Student: The target is a bacterial BrnT family toxin, with this sequence: MKFEWDESKRLSNIRKHGIDFSDVPVVFNGLIVTVEDERFDYGEQRFVTFGLLQGYLVAVVHTESYDYIRIISTRKATKNEQKTYFEQI

The starting design is a 90-residue minibinder: GRAVIEYLIEESGVDIGEQLRRHLLEEGEKVVIETPEDALEFLREAMYGYVYKLVASDISDEEFYRRVADAVRFFSAARRIIIAAIRAAQ

The predicted pose of the binder on its target:
Amino acid sequence: MKFEWDESKRLSNIRKHGIDFSDVPVVFNGLIVTVEDERFDYGEQRFVTFGLLQGYLVAVVHTESYDYIRIISTRKATKNEQKTYFEQI
Amino acid sequence: GRAVIEYLIEESGVDIGEQLRRHLLEEGEKVVIETPEDALEFLREAMYGYVYKLVASDISDEEFYRRVADAVRFFSAARRIIIAAIRAAQ
């Protein structure tokens, strides 16, 4: 599995959330929960993956292709999302 | 099922802290755990209950995140131990 991202989005995510996309791939090696992101018609299928990053449960917004994942944003999971994570694993 | 849960905590190698340890052992005493599948079901329910109580508590956000991260690390390790036991029985 390969990972990619828009460099301007990587820099914005560091500024906004303090999370560098280059650290995010490790999340997908752990125990994760993935749901489809249906909040909008993005013109493409998007997902939210919850998993552990550097002492926090994070929410990773991404797309998927056959052999790669494009990371769009990453933030800390809310307290309610962290509770819900244990319902779904 | 206290003994099974003590085994999983120790075998995991994760320092889960006193509050999660106590929660798991107290909940484990209330149930019979006969199969690895029983253990998985117990752990999922116990972790949800633990985090549910944390949401309702007055601990700091930083402490909340730390305790949830410890719970995830423990559950992940314990799950691997249990799945290995299921596969060994097949």

All structures and outcomes here are computed, and none has been tested by experiment.

Is the binder predicted to bind better with A to Q at position 69?

Tutor: No, far worse. The binder's A69 rests against target G55, and the mutant has no reliably modelled pose. Glycine lets a helix approach closely, so there is probably too little room for glutamine. The starting design remains the parent sequence.

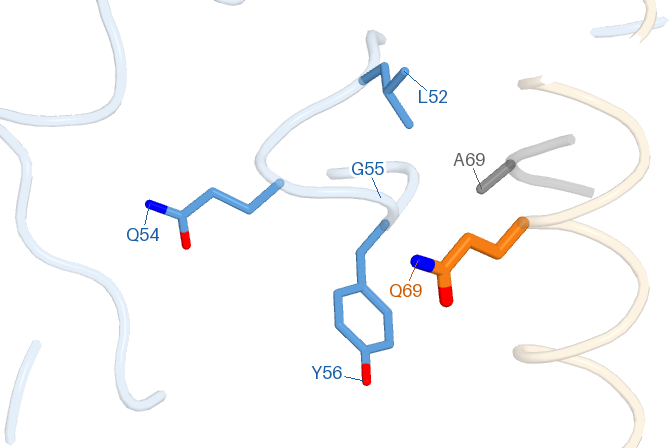
A to Q at position 69 near target G55 and Y56, with the old side chain gray, the new one orange and target residues blue. Throughout, dashed lines are the polar contacts of just the one model drawn; the discussion ignores those that don't recur across predictions.

Student: Are V to T at position 68 and A to M at position 71 together harmful or helpful to the modelled complex?

Tutor: Harmful. In the parent sequence, V68 sits against target Q82 and A71 only grazes target F86. The mutant cannot be placed with confidence. Either threonine's polarity or methionine's bulk could be responsible, and neither is kept.

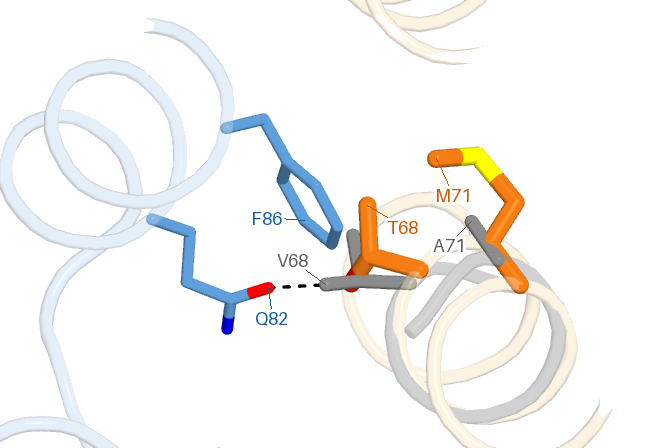
V to T at position 68 and A to M at position 71, with target Q82 and F86.

Student: Should I expect F to P at position 64 to boost binding?

Tutor: No, expect a steep decline. The binder's F64 lies against target K79 and Q82, and no dependable pose emerges with proline. The substitution removes a broad ring and a backbone hydrogen bond donor, so it probably disturbs the binder's fourth helix as well as the contact.

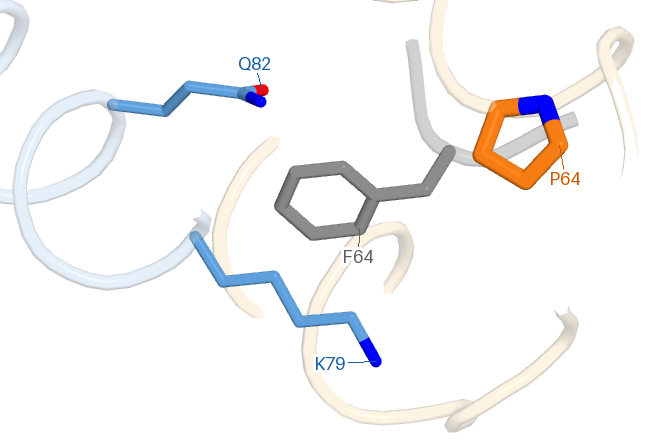
F to P at position 64, with target K79 and Q82.

Student: How would you classify D to S at position 61 with V to E at position 72, for predicted affinity?

Tutor: Strongly detrimental. The binder's D61 forms a salt bridge with target K79, while its V72 nestles among target L52, Y85 and F86. The mutant's placement is uncertain. Burying a charge in that hydrophobic patch is a plausible cause, though the pair does not separate the two effects.

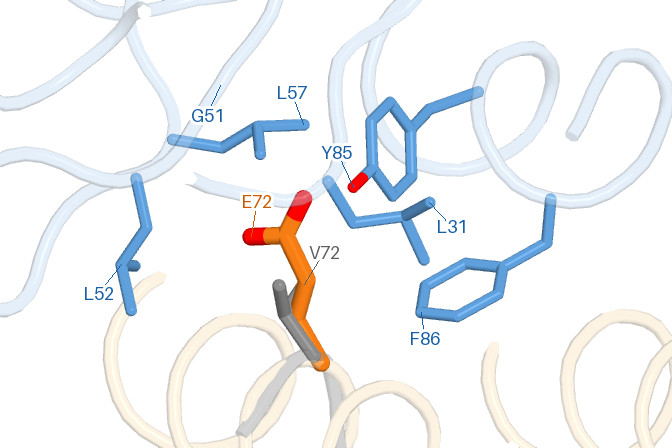
V to E at position 72, laid onto the parent's pose, with target L52, Y85 and F86.

Student: Would Y to V at position 48 count as affinity-maturing?

Tutor: No, predicted affinity stays about flat. The binder's Y48 contacts target K83 and E87, with a hydrogen bond to E87. Valine contacts target F86 and E87, and the binder's Y52 takes up a hydrogen bond to E87, which may offset the loss. The parent sequence stays as it is.

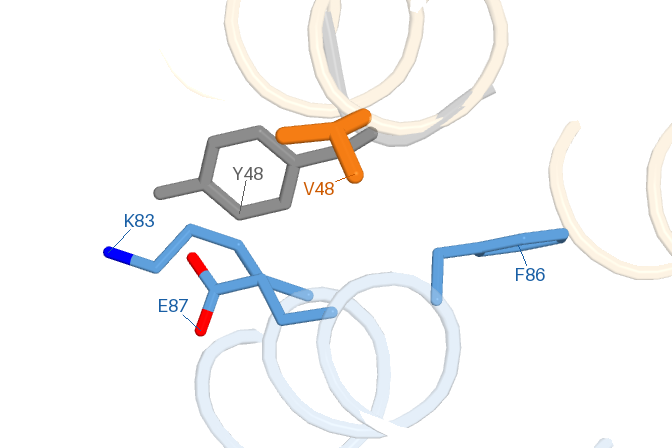
Y to V at position 48, with target K83, F86 and E87.

Student: Is binding predicted to be better with V to M at position 55?

Tutor: Yes, better. Valine reaches only target K83, whereas methionine lies along K79, N80 and K83. Its long, flexible side chain probably suits the hydrocarbon stems of those lysines. The binder's F75 also gains contact with target F86. This mutant becomes the parent sequence.

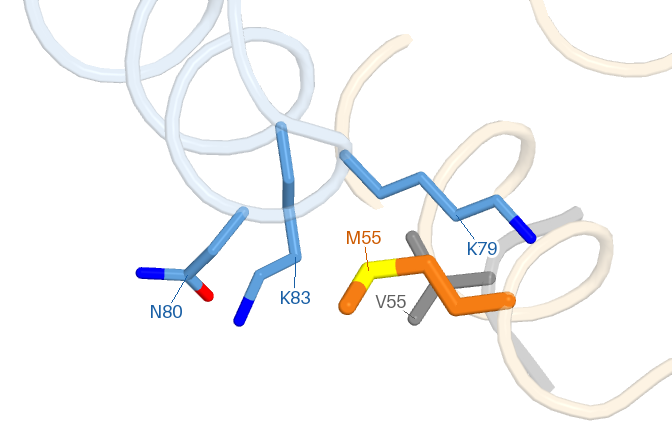
V to M at position 55, with target K79, N80 and K83.

Student: Does D to Y at position 61 help or harm the complex?

Tutor: It is predicted to do great harm. Tyrosine cannot make aspartate's salt bridge with target K79, and the mutant has no trustworthy pose. The large ring may be hard to accommodate, so the lost charge need not be the cause. Aspartate stays.

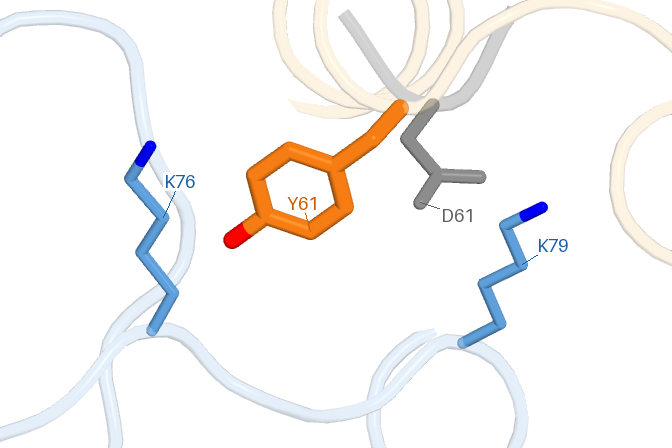
D to Y at position 61, laid onto the parent's pose, with target K76 and K79.

Student: Should I expect a boost from F to A at position 75 with S to E at position 76?

Tutor: Yes, a boost is predicted. The binder's F75 presses on target L31, F86 and I89, which alanine only brushes, while position 76 contacts L31 both before and after. The binder's Y48 and A71 now settle against target F86, so losing the ring may let the helices seat differently. Neither substitution can take the credit alone, and both enter the parent sequence.

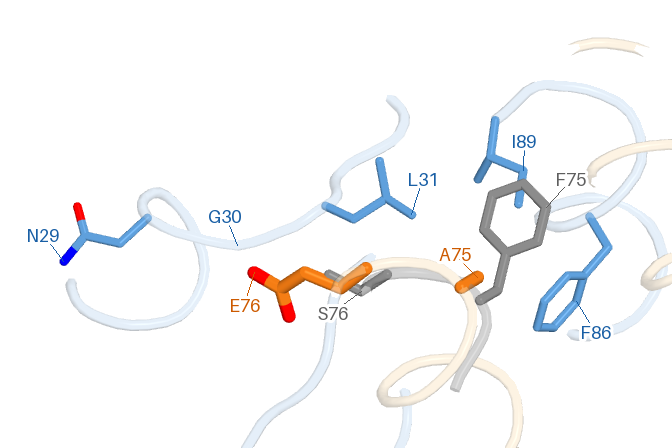
F to A at position 75 and S to E at position 76, with target L31, F86 and I89.

Student: Is Y to E at position 52 enhancing, neutral or detrimental for computed affinity?

Tutor: Enhancing. Tyrosine hardly reaches target K83, whereas glutamate rests against it. A negative side chain beside a positive lysine is a likely reason for the gain. The substitution is carried forward.

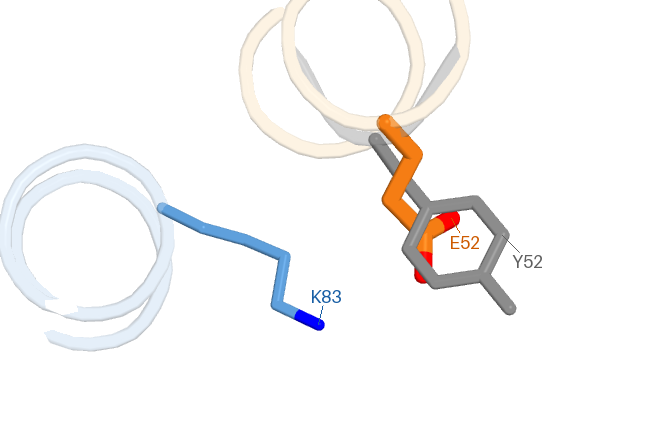
Y to E at position 52, with target K83.

Student: Would A to L at position 69 mature affinity?

Tutor: No, it sharply erodes predicted affinity. Leucine keeps the contact with target G55 and adds L52, but the hydrogen bonds from binder Y48 to target E87 and from binder E62 to target Y56 disappear. The binder's D61 also stops packing against target K79. As with glutamine, a larger side chain seems to wedge the surfaces apart, and alanine stays.

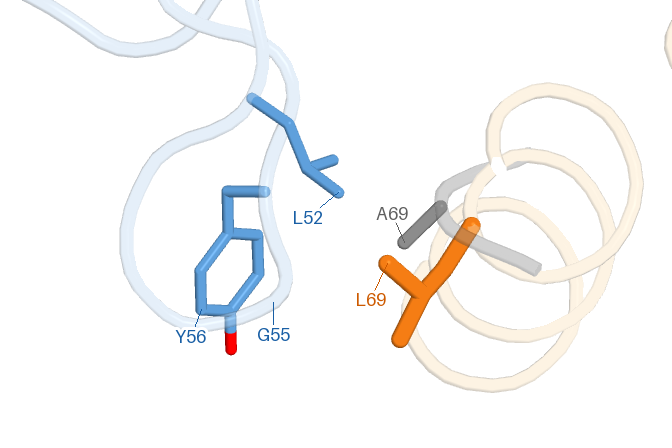
A to L at position 69, with target L52, G55 and Y56.

Student: Is modelled binding better with V to A at position 72 and R to H at position 79?

Tutor: No, worse. Alanine keeps target L52 and picks up L57 but gives up Y85 and F86, while histidine contacts target L31 as arginine does. Binder E62 loses its hydrogen bond to target Y56, and binder F64 leaves target Q82. An underfilled hydrophobic patch is a reasonable guess, though histidine may contribute. Neither is kept.

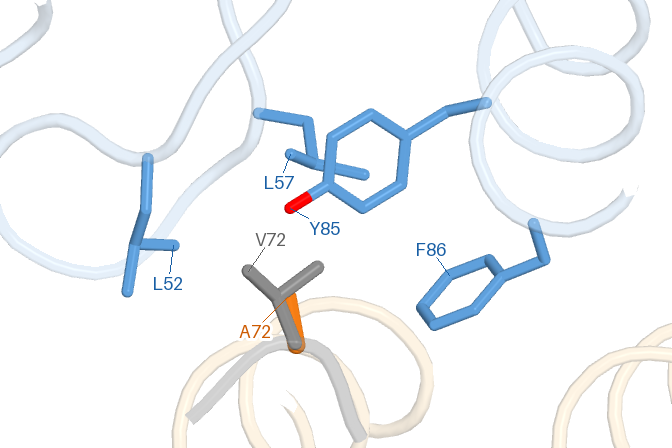
V to A at position 72, with target L52, L57, Y85 and F86.

Student: In the current parent sequence, is Y to V at position 48 harmful or helpful?

Tutor: Helpful, by prediction. Valine retains the contacts with target K83, F86 and E87, without tyrosine's hydrogen bond to E87. Binder D61 loses its packing on target K79, but binder E52 gains a salt bridge with target K83. When this same substitution is neutral, position 52 holds tyrosine, so the benefit may come from making room for the charge pair. Valine joins the parent sequence.

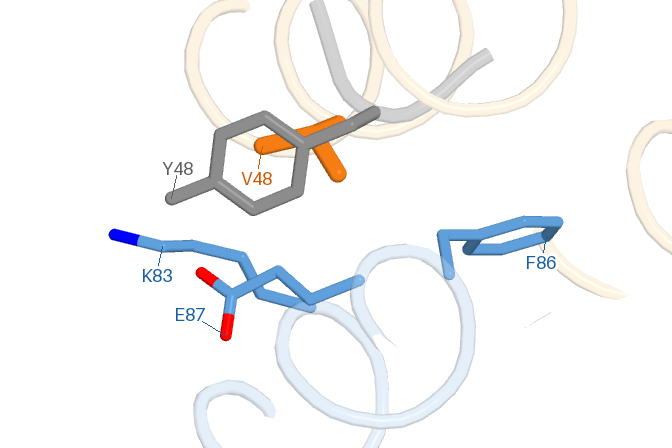
Y to V at position 48, with target K83, F86 and E87.

Student: Should I expect V to L at position 68 to strengthen binding?

Tutor: No, expect a large decline. Valine fits against target Q82, and the leucine mutant has no convincing pose. Both are hydrophobic, which points to size or shape as the problem. Valine stays.

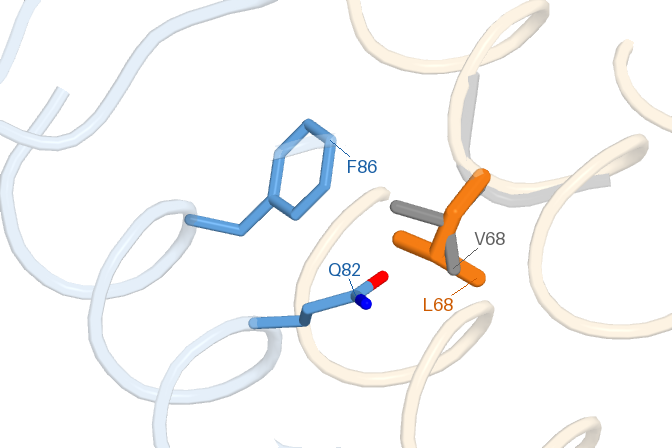
V to L at position 68, with target Q82 and F86.

Student: How would you classify M to N at position 47 together with V to A at position 72?

Tutor: Strongly detrimental to predicted affinity. Asparagine still meets target F86, but offers a polar amide in place of methionine's nonpolar chain. Alanine contacts target L57 and F86, losing L52 and Y85. Binder F64 leaves target Q82, and binder E76 loses a hydrogen bond to the backbone of target L31. Both substitutions plausibly weaken the hydrophobic center of the interface, and both are dropped.

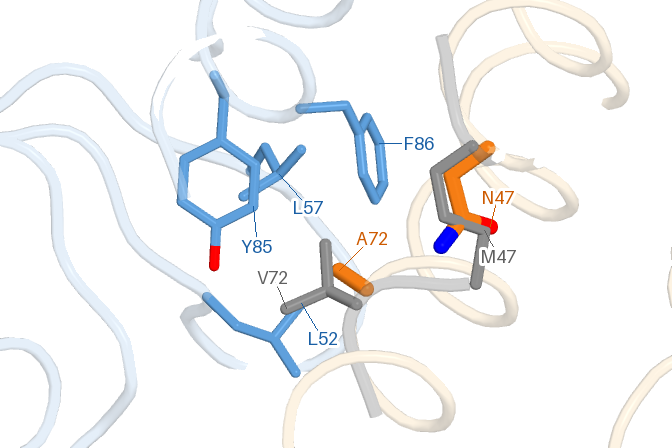
V to A at position 72 and M to N at position 47, with target L52, L57, Y85 and F86.

Student: Would D to T at position 61 be an affinity-maturing substitution?

Tutor: No, computed affinity is about the same. The salt bridge goes and threonine only skims target K79, while binder Y65 gains contact with target K76. The bridge therefore looks dispensable, which supports bulk as the trouble with tyrosine here. The parent sequence keeps aspartate.

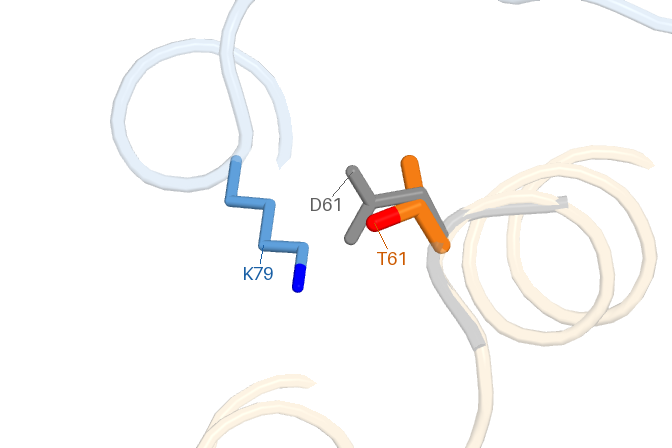
D to T at position 61, with target K79.

Student: Is the binder expected to bind better with V to H at position 68?

Tutor: No, far worse. Histidine keeps target Q82, hydrogen-bonds to its backbone and reaches L57 and F86. Yet on the binder's third helix, R44 loses target E87, and V48 and E52 no longer pack against target K83. The larger residue seems to win local contacts at the neighboring helix's expense, and it is not kept.

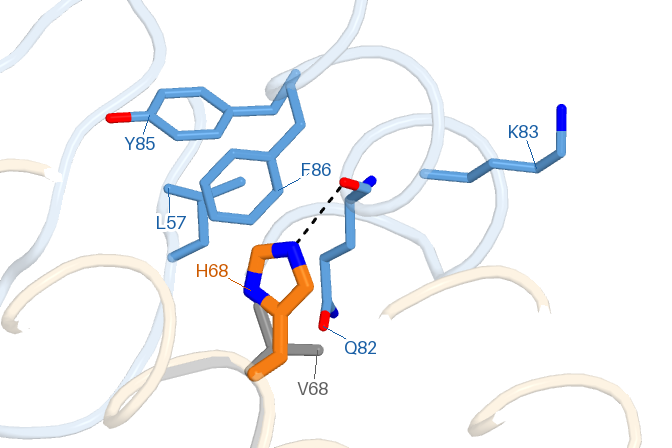
V to H at position 68, with target L57, Q82, K83 and F86.

Student: Is V to A at position 72, on its own, harmful or helpful?

Tutor: Harmful to the modelled complex. Alanine touches only target L57, in place of L52, Y85 and F86. Binder V48 and F64 lose target K83 and Q82 respectively, and binder E76 loses its hydrogen bond to target L31. Valine appears to anchor this region, and it stays. The larger decline when M to N at position 47 is added suggests that methionine matters too.

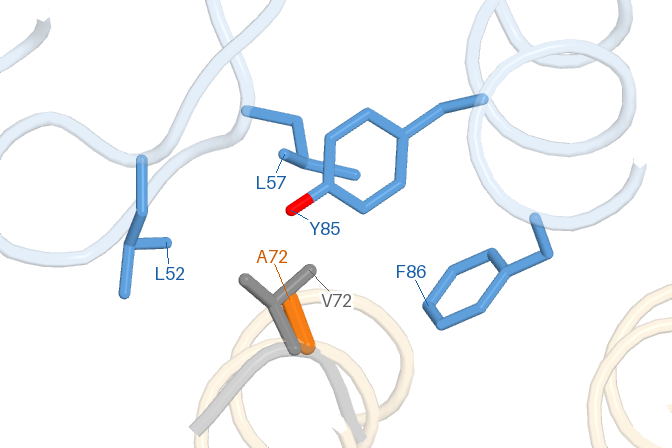
V to A at position 72, with target L52, L57, Y85 and F86.

Student: Which design ranks highest overall?

Tutor: The one combining Y to V at position 48, Y to E at position 52, V to M at position 55, F to A at position 75 and S to E at position 76. It ranks far above the start, with a confidently predicted interface: GRAVIEYLIEESGVDIGEQLRRHLLEEGEKVVIETPEDALEFLREAMVGYVEKLMASDISDEEFYRRVADAVRFAEAARRIIIAAIRAAQ

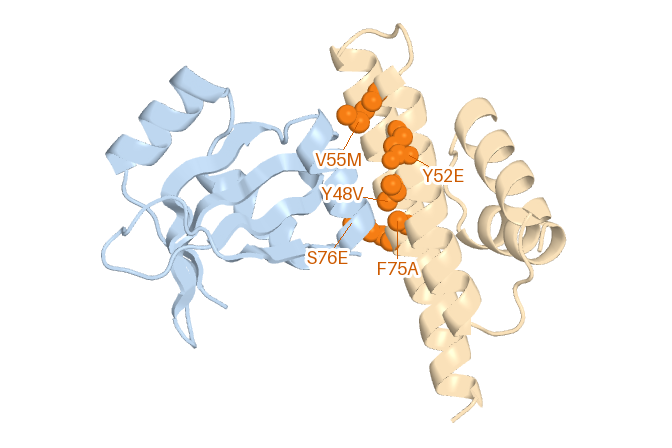
The final complex, with the target pale blue, the binder pale orange and side chains that differ from the start as orange spheres.

Student: What does this target want from a binder?

Tutor: The predictions favor two helices covering the target's hydrophobic L52, Y85 and F86 and its helical face from K79 to E87. On the binder, that means valine at position 72, apparently methionine at 47, and a close fit from valine at 68 and alanine at 69. Phenylalanine at 64 covers target K79 and Q82, though its only comparison is with proline.

Along the target's lysines, they favor a long nonpolar side chain at binder position 55 and an acidic one at 52, accompanied by a compact valine at 48. Near target L31, alanine at 75 and glutamate at 76 are favored as a pair.

They disfavor extra bulk at binder positions 61, 68 and 69, proline at 64, and a smaller or probably a charged residue at 72. New contacts at one position can cost more elsewhere, so each substitution is best judged across the whole interface.